Minibinder variants against a Deinococcus DUF4180 domain-containing protein

Target sequence: MIQPPAIYTVTDPGFRLAGEQEVLTLVSLSWETQIDRFLLPGSALPPEFFDLSSGLVGVLTQKLSNYRLRVAAVHPDQPAWSSPFQDFAAESRRGRTFGLFADTASAETWLLG

Starting binder, 63 residues: NNPPEPFSEEEMKEIIEELKEEIKEKGGLNPFEIMRYLVEKFGSHSEYDEQKLEILRELYEFQ

Computed backbone of the complex, before any changes:
Amino acid sequence: MIQPPAIYTVTDPGFRLAGEQEVLTLVSLSWETQIDRFLLPGSALPPEFFDLSSGLVGVLTQKLSNYRLRVAAVHPDQPAWSSPFQDFAAESRRGRTFGLFADTASAETWLLG
Amino acid sequence: NNPPEPFSEEEMKEIIEELKEEIKEKGGLNPFEIMRYLVEKFGSHSEYDEQKLEILRELYEFQ
């Protein structure tokens, strides 16, 4: 261990993790920067992400895992998500692929751990 | 053991050349812009993932 891994903070206000193809964009950024840890704003998560019946979250997290990317999103408002989505969010924070957090400090700690 | 190719070799060359011309015209394209072009042109099917990544890598090296 010589230095901690860096975090790529996505600042493009138009970026939406709306489908599998946006994961490939992150893969390409990872090649360019040599960073595999990404921090997203909550605005990057479309409404379908929070509806487990849409299937979007499962597809996205599987593809992130396949490409060994780690992604955290900061959603400070914590809307009234469904009970199944709350369970998903809690379980995903215990893993290493995707985490949803109320604040940046928590997200960065999780990305670097 | 060889998965089917979603795009022909000729189609791959055409896509790459179109994007190179766009890069020259605009002075560069970032990965977000390139992926948008690829999705608009060829859709979001996962069997294109490796070919789309090949295009992204080649255009990154071109730029």

The site lay on helices of the target. It offered the nonpolar side chains of Leu24 and Val27, the aromatic rings of Trp31 and Tyr67, and the polar groups of Gln21, Thr25, Ser28 and Asn66. Glu20 and Glu32 supplied negative charge, and Lys63 positive charge.

All structures and outcomes here were computed by modelling each complex, and none was measured. Every variant was made from the best design so far, called the incumbent, and compared with it. Edits always refer to the binder. The first incumbent was the starting design, which the model could not place on the target with confidence.

Variant 1. Phe32 to Ile, Glu50 to Met, Lys52 to Gln and Tyr60 to Asp were together predicted to be damaging. The first edit lay in the binder's second helix and the others in its third. Between them they removed two aromatic rings and changed the charge at three positions. Neither design had a reliable placement, so contacts could not explain the loss, and the starting design remained the incumbent.

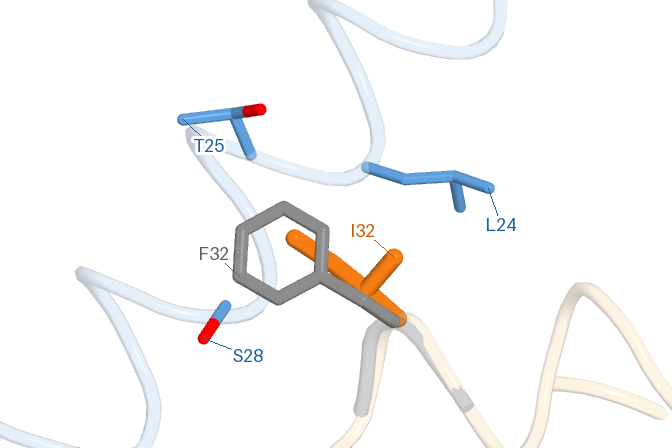
Phe32 to Ile near target Leu24, Thr25 and Ser28, with the old binder laid onto the new pose, the old side chain in gray, the new one in orange and target residues in blue. In every panel, a dashed line is a polar contact in that particular model; the text goes by what most predictions agree on, which may be fewer bonds.

Variant 2. Leu56 to Gln, in the third helix, was predicted to be damaging. It exchanged a nonpolar side chain for an amide, which is costly to bury without hydrogen-bond partners. That may have mattered, but with the binding geometry uncertain both before and after, no contact could support the idea. The edit was dropped.

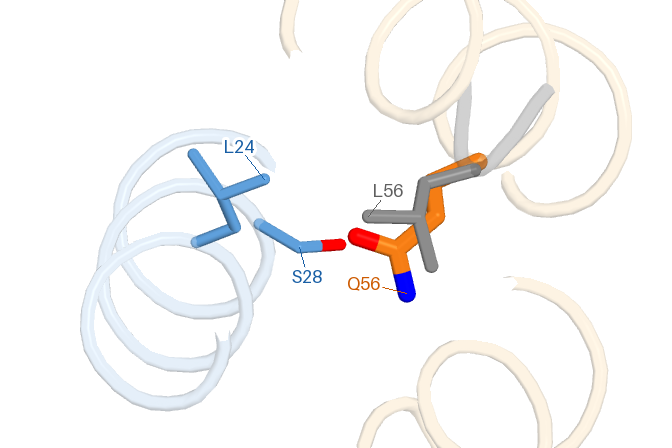
Leu56 to Gln, shown with target Leu24 and Ser28.

Variant 3. Met35 to Thr, in the second helix, was predicted to be advantageous. The binder now took up a well-defined position, with Thr35 resting against target Leu24. Threonine is short and branched close to the backbone, and it may have let the helix approach the target more closely than the long methionine had. This variant became the incumbent.

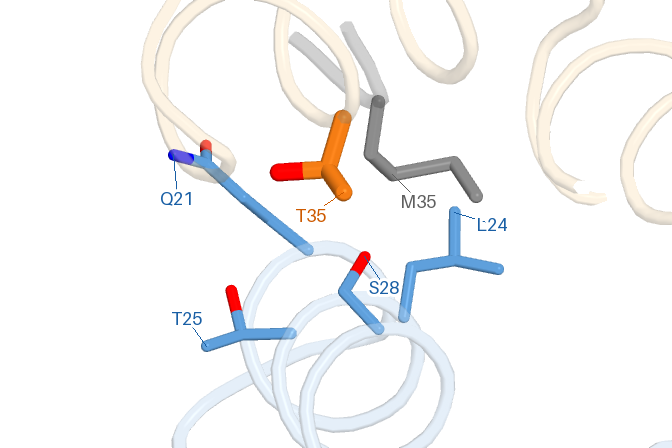
Met35 to Thr beside target Gln21, Leu24, Thr25 and Ser28, with the old binder laid onto the new pose.

Variant 4. For Asp49 to Glu, in the third helix, the predicted effect was damaging. Asp49 had formed a salt bridge with target Lys63, hydrogen-bonded to target Asn66 and Tyr67, and lain against that tyrosine, despite the nearby negative charge of target Glu20. With glutamate the complex was no longer modelled with confidence. Since the charge was unchanged, the extra methylene probably carried the carboxylate out of register with its partners. Asp49 was kept.

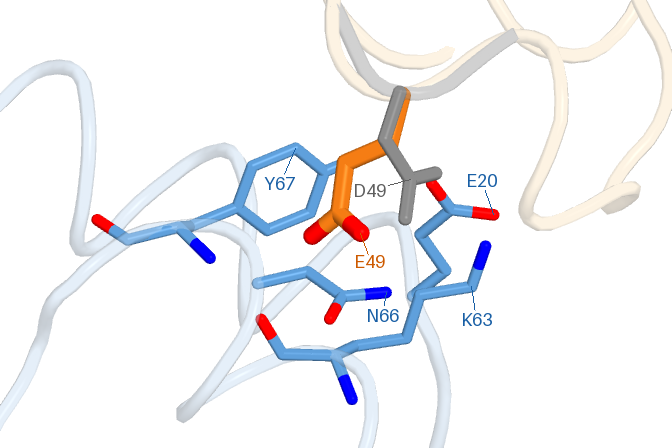
Asp49 to Glu among target Glu20, Lys63, Asn66 and Tyr67, with the variant laid onto the earlier design's pose.

Variant 5. Lys52 to Phe, one helical turn further along, was predicted to be damaging. Lys52 had made a salt bridge with target Glu20, although it also sat near the like charge of target Lys63. Phenylalanine could not form that bridge, and the variant had no dependable placement. The attraction to the glutamate appeared to be worth more than relief from the neighboring lysine, and the incumbent stood.

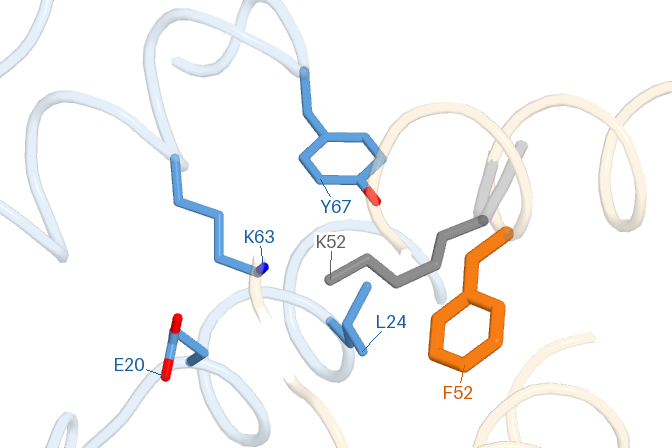
Lys52 to Phe, shown with target Glu20, Leu24, Lys63 and Tyr67.

Variant 6. Phe32 to Ala, in the second helix, was predicted to be tolerated, with essentially no change. The phenyl ring had leaned on target Thr25, whereas alanine only grazed target Gln21. Elsewhere, binder Leu56 settled against target Leu24. Either the ring had contributed little or the new packing made up for its removal. With no clear gain, the edit was not carried forward.

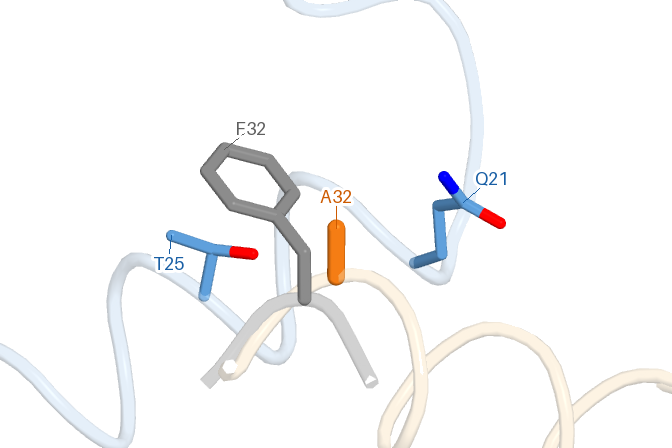
Phe32 to Ala beside target Gln21 and Thr25.

Variant 7. Phe32 to Tyr was predicted to be tolerated, leaving the design about level with the incumbent. Packing on target Thr25 gave way to a hydrogen bond with target Gln21 that involved the backbone. Binder Asp49 also drew against target Lys63 and Asn66, and binder Leu56 against target Leu24. These added contacts brought no net benefit, and the similar results for alanine and tyrosine suggested that position 32 was permissive about size. Phe32 stayed.

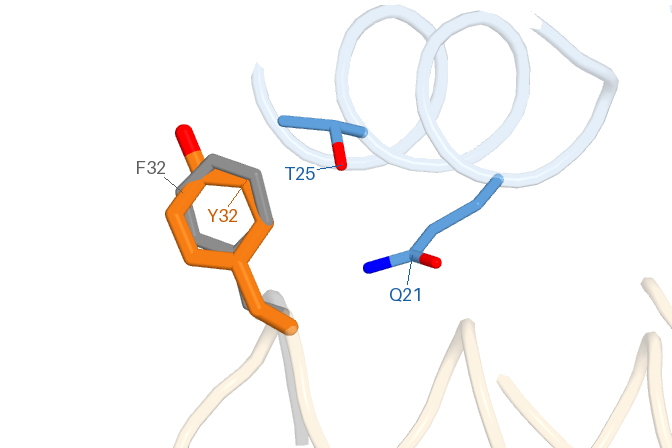
Phe32 to Tyr beside target Gln21 and Thr25.

Variant 8. Shortening Val39 to Ala, in the second helix, was predicted to be damaging. Valine had been in close contact with target Gln21, and without its two methyl groups the binder's position became uncertain. Alanine generally favors helices more than valine does, so lost packing seemed a likelier cause than a weakened helix. The incumbent was unchanged.

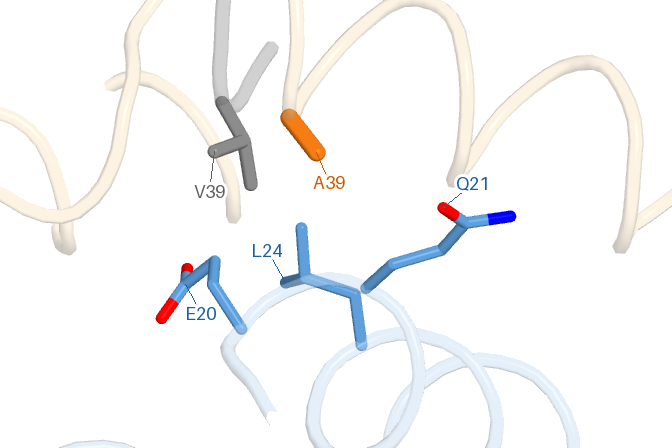
Val39 to Ala, shown with target Glu20, Gln21 and Leu24.

Variant 9. The combination of Phe32 to Ile, Val39 to Ala, Leu56 to Asp and Tyr60 to Phe was predicted to be damaging. In the incumbent, Phe32 and Val39 had met target Thr25 and Gln21, respectively, and Leu56 had lightly brushed target Leu24, Val27 and Ser28. Tyr60, in the third helix, had lain against target Trp31 and Glu32 and hydrogen-bonded to the tryptophan's backbone.

No reliable complex emerged for the variant. Aspartate would have brought a charge to a largely nonpolar patch, and phenylalanine lacked the tyrosine's hydroxyl. However, Val39 to Ala had already been damaging alone, so the other edits could not be judged separately. None was retained.

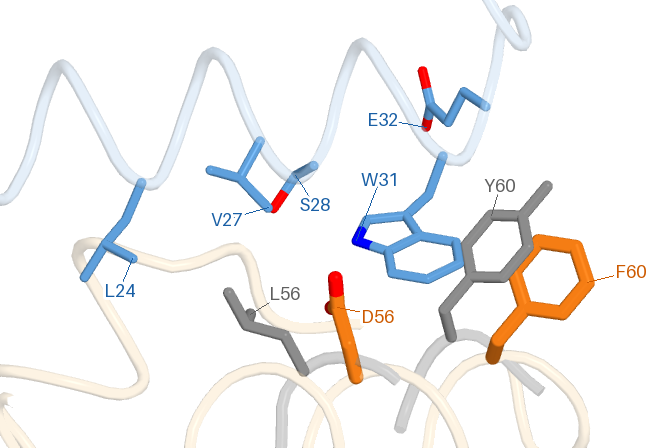
Tyr60 to Phe and Leu56 to Asp near target Leu24, Val27, Ser28, Trp31 and Glu32, with the variant laid onto the earlier design's pose.

Variant 10. Lys13 to Glu, Gly43 to Ser, Lys52 to Phe and Tyr60 to Arg were jointly predicted to be severely damaging. Lys13, in the first helix, had made no consistent contact with the target, and Gly43, in a loop, had only skimmed target Glu20. The other two edits removed the salt bridge to target Glu20 and the ring that lay on target Trp31, and the binder lost its defined position. The loss was larger than for Lys52 to Phe alone, but the excess could not be assigned to one edit. The set was discarded.

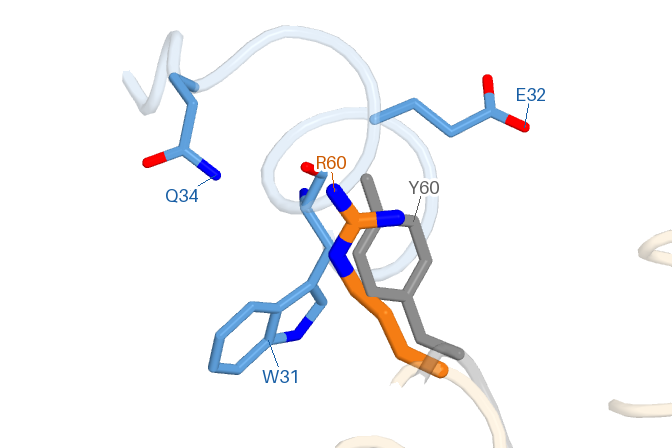
Tyr60 to Arg near target Trp31, Glu32 and Gln34, with the variant laid onto the earlier design's pose.

Variant 11. Reversing a charge with Lys52 to Glu was predicted to be strongly damaging. The salt bridge to target Glu20 was forfeited, and the model could no longer settle on a placement. Glutamate might in principle have paired with target Lys63, but it would also have added another acid near target Glu20, which already had binder Asp49 close by. Repulsion plausibly compounded the loss of the bridge. Lys52 was kept.

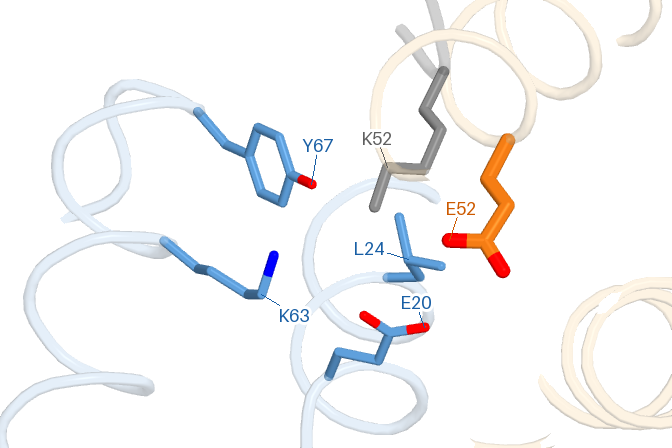
Lys52 to Glu, shown with target Glu20, Leu24, Lys63 and Tyr67.

Variant 12. Pro31 to Val, Phe32 to Leu, Thr35 to Val and Ser46 to Pro were together predicted to be highly advantageous. In the second helix, Val35 packed against target Gln21 as well as Leu24, where threonine had packed only on the leucine. Val31 lightly touched target Thr25 and Ser28, where proline had brushed only the serine, and Leu32 made less contact with target Thr25 than phenylalanine had. At the start of the third helix, Pro46 kept the serine's glancing contacts with target Lys63 and Asn66. Binder Arg36 gained packing on target Gln21, and binder Asp49 on target Lys63.

Valine has the shape of threonine with a methyl in place of the hydroxyl, which may have suited the nonpolar surface of target Leu24. Proline is often well accommodated in a helix's first turn and may have steadied it. No edit was tested alone, so the gain belonged to the group, and all four entered the new incumbent.

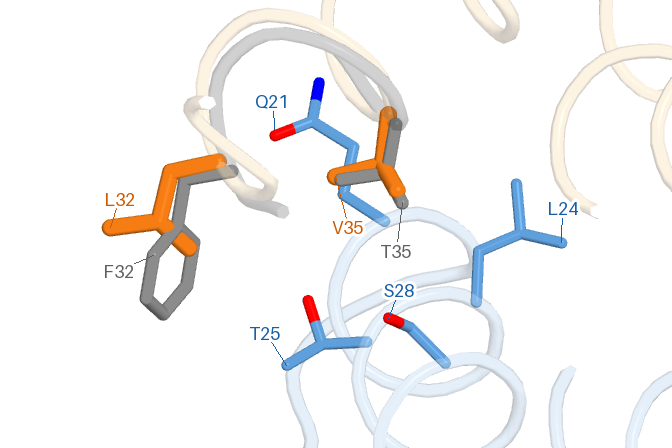
Thr35 to Val and Phe32 to Leu, shown with target Gln21, Leu24, Thr25 and Ser28.

Variant 13. Lys52 to Tyr was predicted to be very damaging. In the new incumbent the lysine had still bridged to target Glu20, and its replacement left the binding geometry unresolved. A tyrosine hydroxyl can hydrogen-bond to a carboxylate, but apparently it could not stand in for a positive charge on a flexible chain. The edit was rejected.

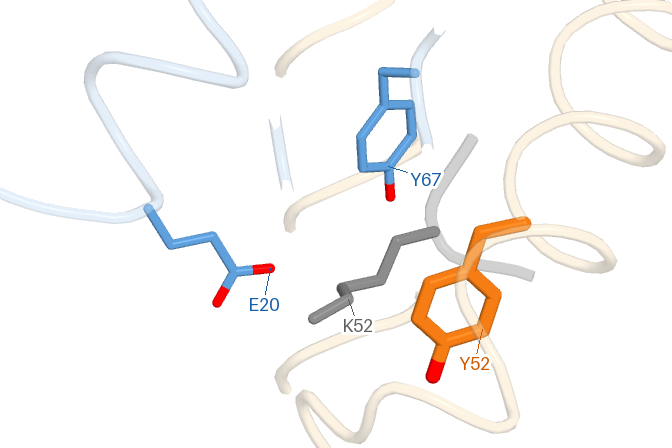
Lys52 to Tyr beside target Glu20 and Tyr67.

Variant 14. For Val31 to Thr, Leu56 to Phe, Arg57 to Glu and Tyr60 to Leu, the combined prediction was severely damaging. Val31 had been only marginally involved, at target Thr25 and Ser28. The other three residues, all in the third helix, had packed around target Trp31, with Tyr60 also contacting target Glu32 and hydrogen-bonding to the tryptophan's backbone. The variant could not be positioned reliably. Changing three partners of the tryptophan at once was a plausible cause, though their individual shares remained unknown. The incumbent stood.

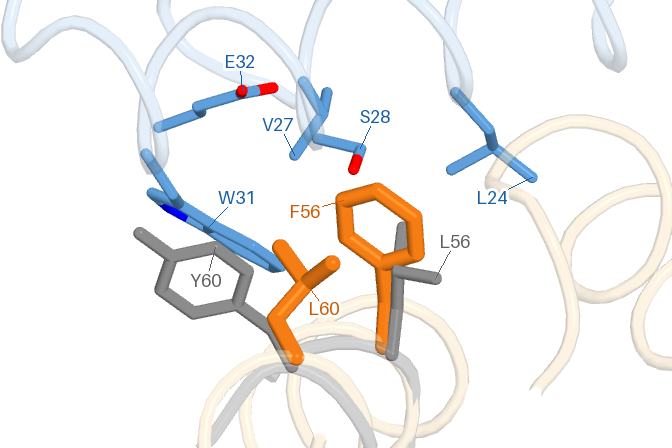
Leu56 to Phe and Tyr60 to Leu near target Leu24, Val27, Ser28, Trp31 and Glu32, with the variant laid onto the earlier design's pose.

Variant 15. His45 to Tyr, in the loop before the third helix, was predicted to be strongly damaging. Histidine had made only a faint contact with target Lys63, yet with tyrosine no trustworthy placement remained. That contact did not explain so large a loss. The bigger ring may have crowded the interface or disturbed the loop, and His45 was retained.

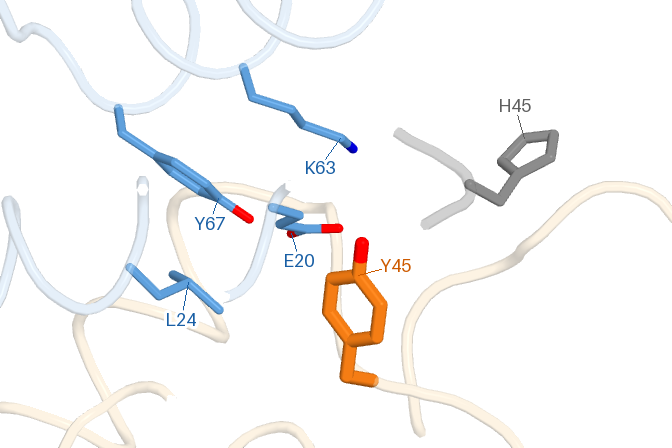
His45 to Tyr near target Glu20, Leu24, Lys63 and Tyr67, with the variant laid onto the earlier design's pose.

Variant 16. Leu56 to Met was predicted to be advantageous. Leucine had packed only against target Trp31, while methionine kept that contact and extended across target Leu24, Val27 and Ser28. Its longer, unbranched chain probably followed the surface better while remaining nonpolar. This reading also fitted the earlier losses with polar glutamine and, among other edits, charged aspartate and rigid phenylalanine. The variant became the incumbent.

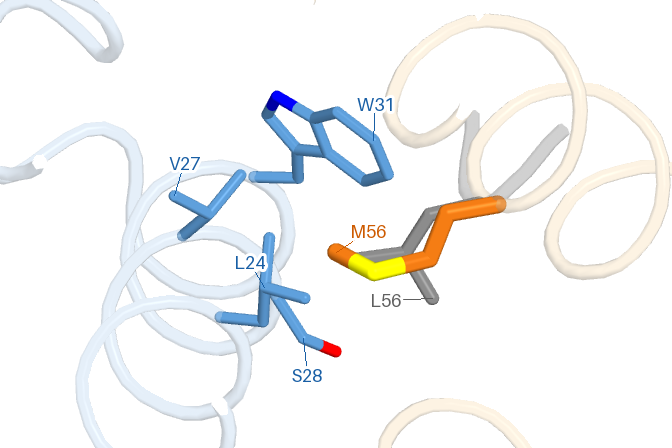
Leu56 to Met, shown with target Leu24, Val27, Ser28 and Trp31.

Variant 17. Lys52 to Tyr, now in the Met56 background, was predicted to be severely damaging. Once again the salt bridge to target Glu20 was removed and the binder's position became uncertain. The broader packing at position 56 evidently could not compensate, and the lysine stayed.

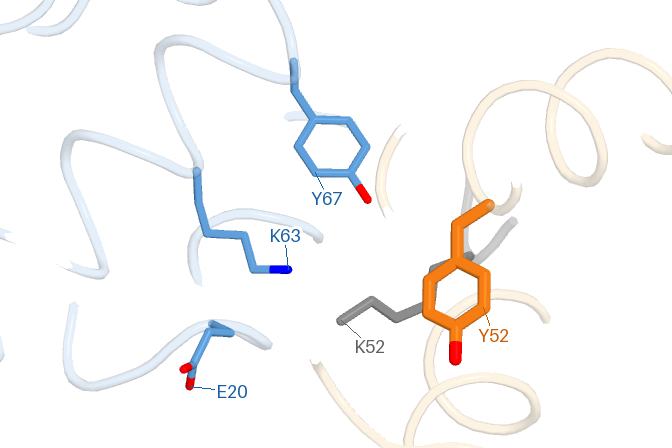
Lys52 to Tyr, shown with target Glu20, Lys63 and Tyr67.

Variant 18. Asp49 to Lys was predicted to be highly damaging. Aspartate had packed against target Lys63 and Tyr67, formed a salt bridge with the former, and hydrogen-bonded to target Asn66 and Tyr67. The lysine variant gave no credible complex. Although lysine would have removed the repulsion from target Glu20, it was longer, could not accept hydrogen bonds and carried the same charge as target Lys63. Taken with the glutamate result, this suggested that both length and charge mattered here. The edit was dropped.

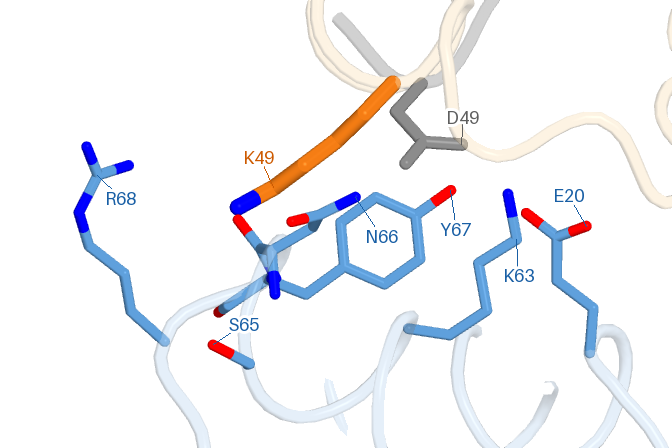
Asp49 to Lys among target Glu20, Lys63, Asn66 and Tyr67, with the variant laid onto the earlier design's pose.

The best design overall was variant 16. It differed from the start by Pro31 to Val, Phe32 to Leu, Met35 to Val, Ser46 to Pro and Leu56 to Met. It was predicted to be far better than the starting design, and its interface was modelled with confidence.

Final binder: NNPPEPFSEEEMKEIIEELKEEIKEKGGLNVLEIVRYLVEKFGSHPEYDEQKLEIMRELYEFQ

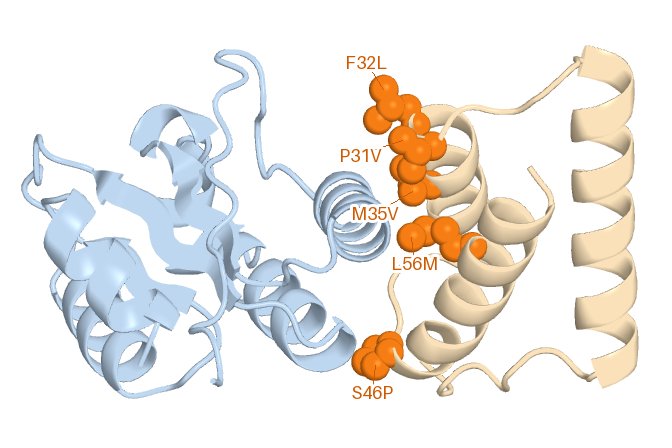
The whole final complex, with the target in pale blue, the binder in pale orange and the side chains that differ from the start as orange spheres.

For this target, the predictions favored a binder that combined a precise set of charges with close nonpolar packing. Binder Asp49 supplied a short acid for target Lys63, Asn66 and Tyr67, and binder Lys52 supplied a positive partner for target Glu20. Every substitution tried at these two positions was predicted to be damaging, even though each residue also sat near a like charge. Nearby, binder Ser44 hydrogen-bonded to target Glu20 and made a backbone hydrogen bond with target Lys63, while binder Leu53 lay against target Tyr67. Neither was varied.

On the second helix, the predictions favored compact, branched side chains, with Val35 against target Gln21, Leu24 and Thr25, and Val39 against target Glu20 and Gln21. Binder Arg36 added packing on the same glutamine, whereas position 32 accepted both small and aromatic residues. On the third helix, a flexible nonpolar Met56 was preferred for spanning target Leu24, Val27, Ser28 and Trp31. Binder Arg57 and Tyr60 completed the packing around that tryptophan, although neither was edited alone.

The changes to avoid, by these predictions, were lengthening or reversing the acid at position 49, removing the positive charge at 52, trimming Val39 to alanine, making position 56 polar, putting tyrosine in the loop at 45, and replacing several partners of target Trp31 at once.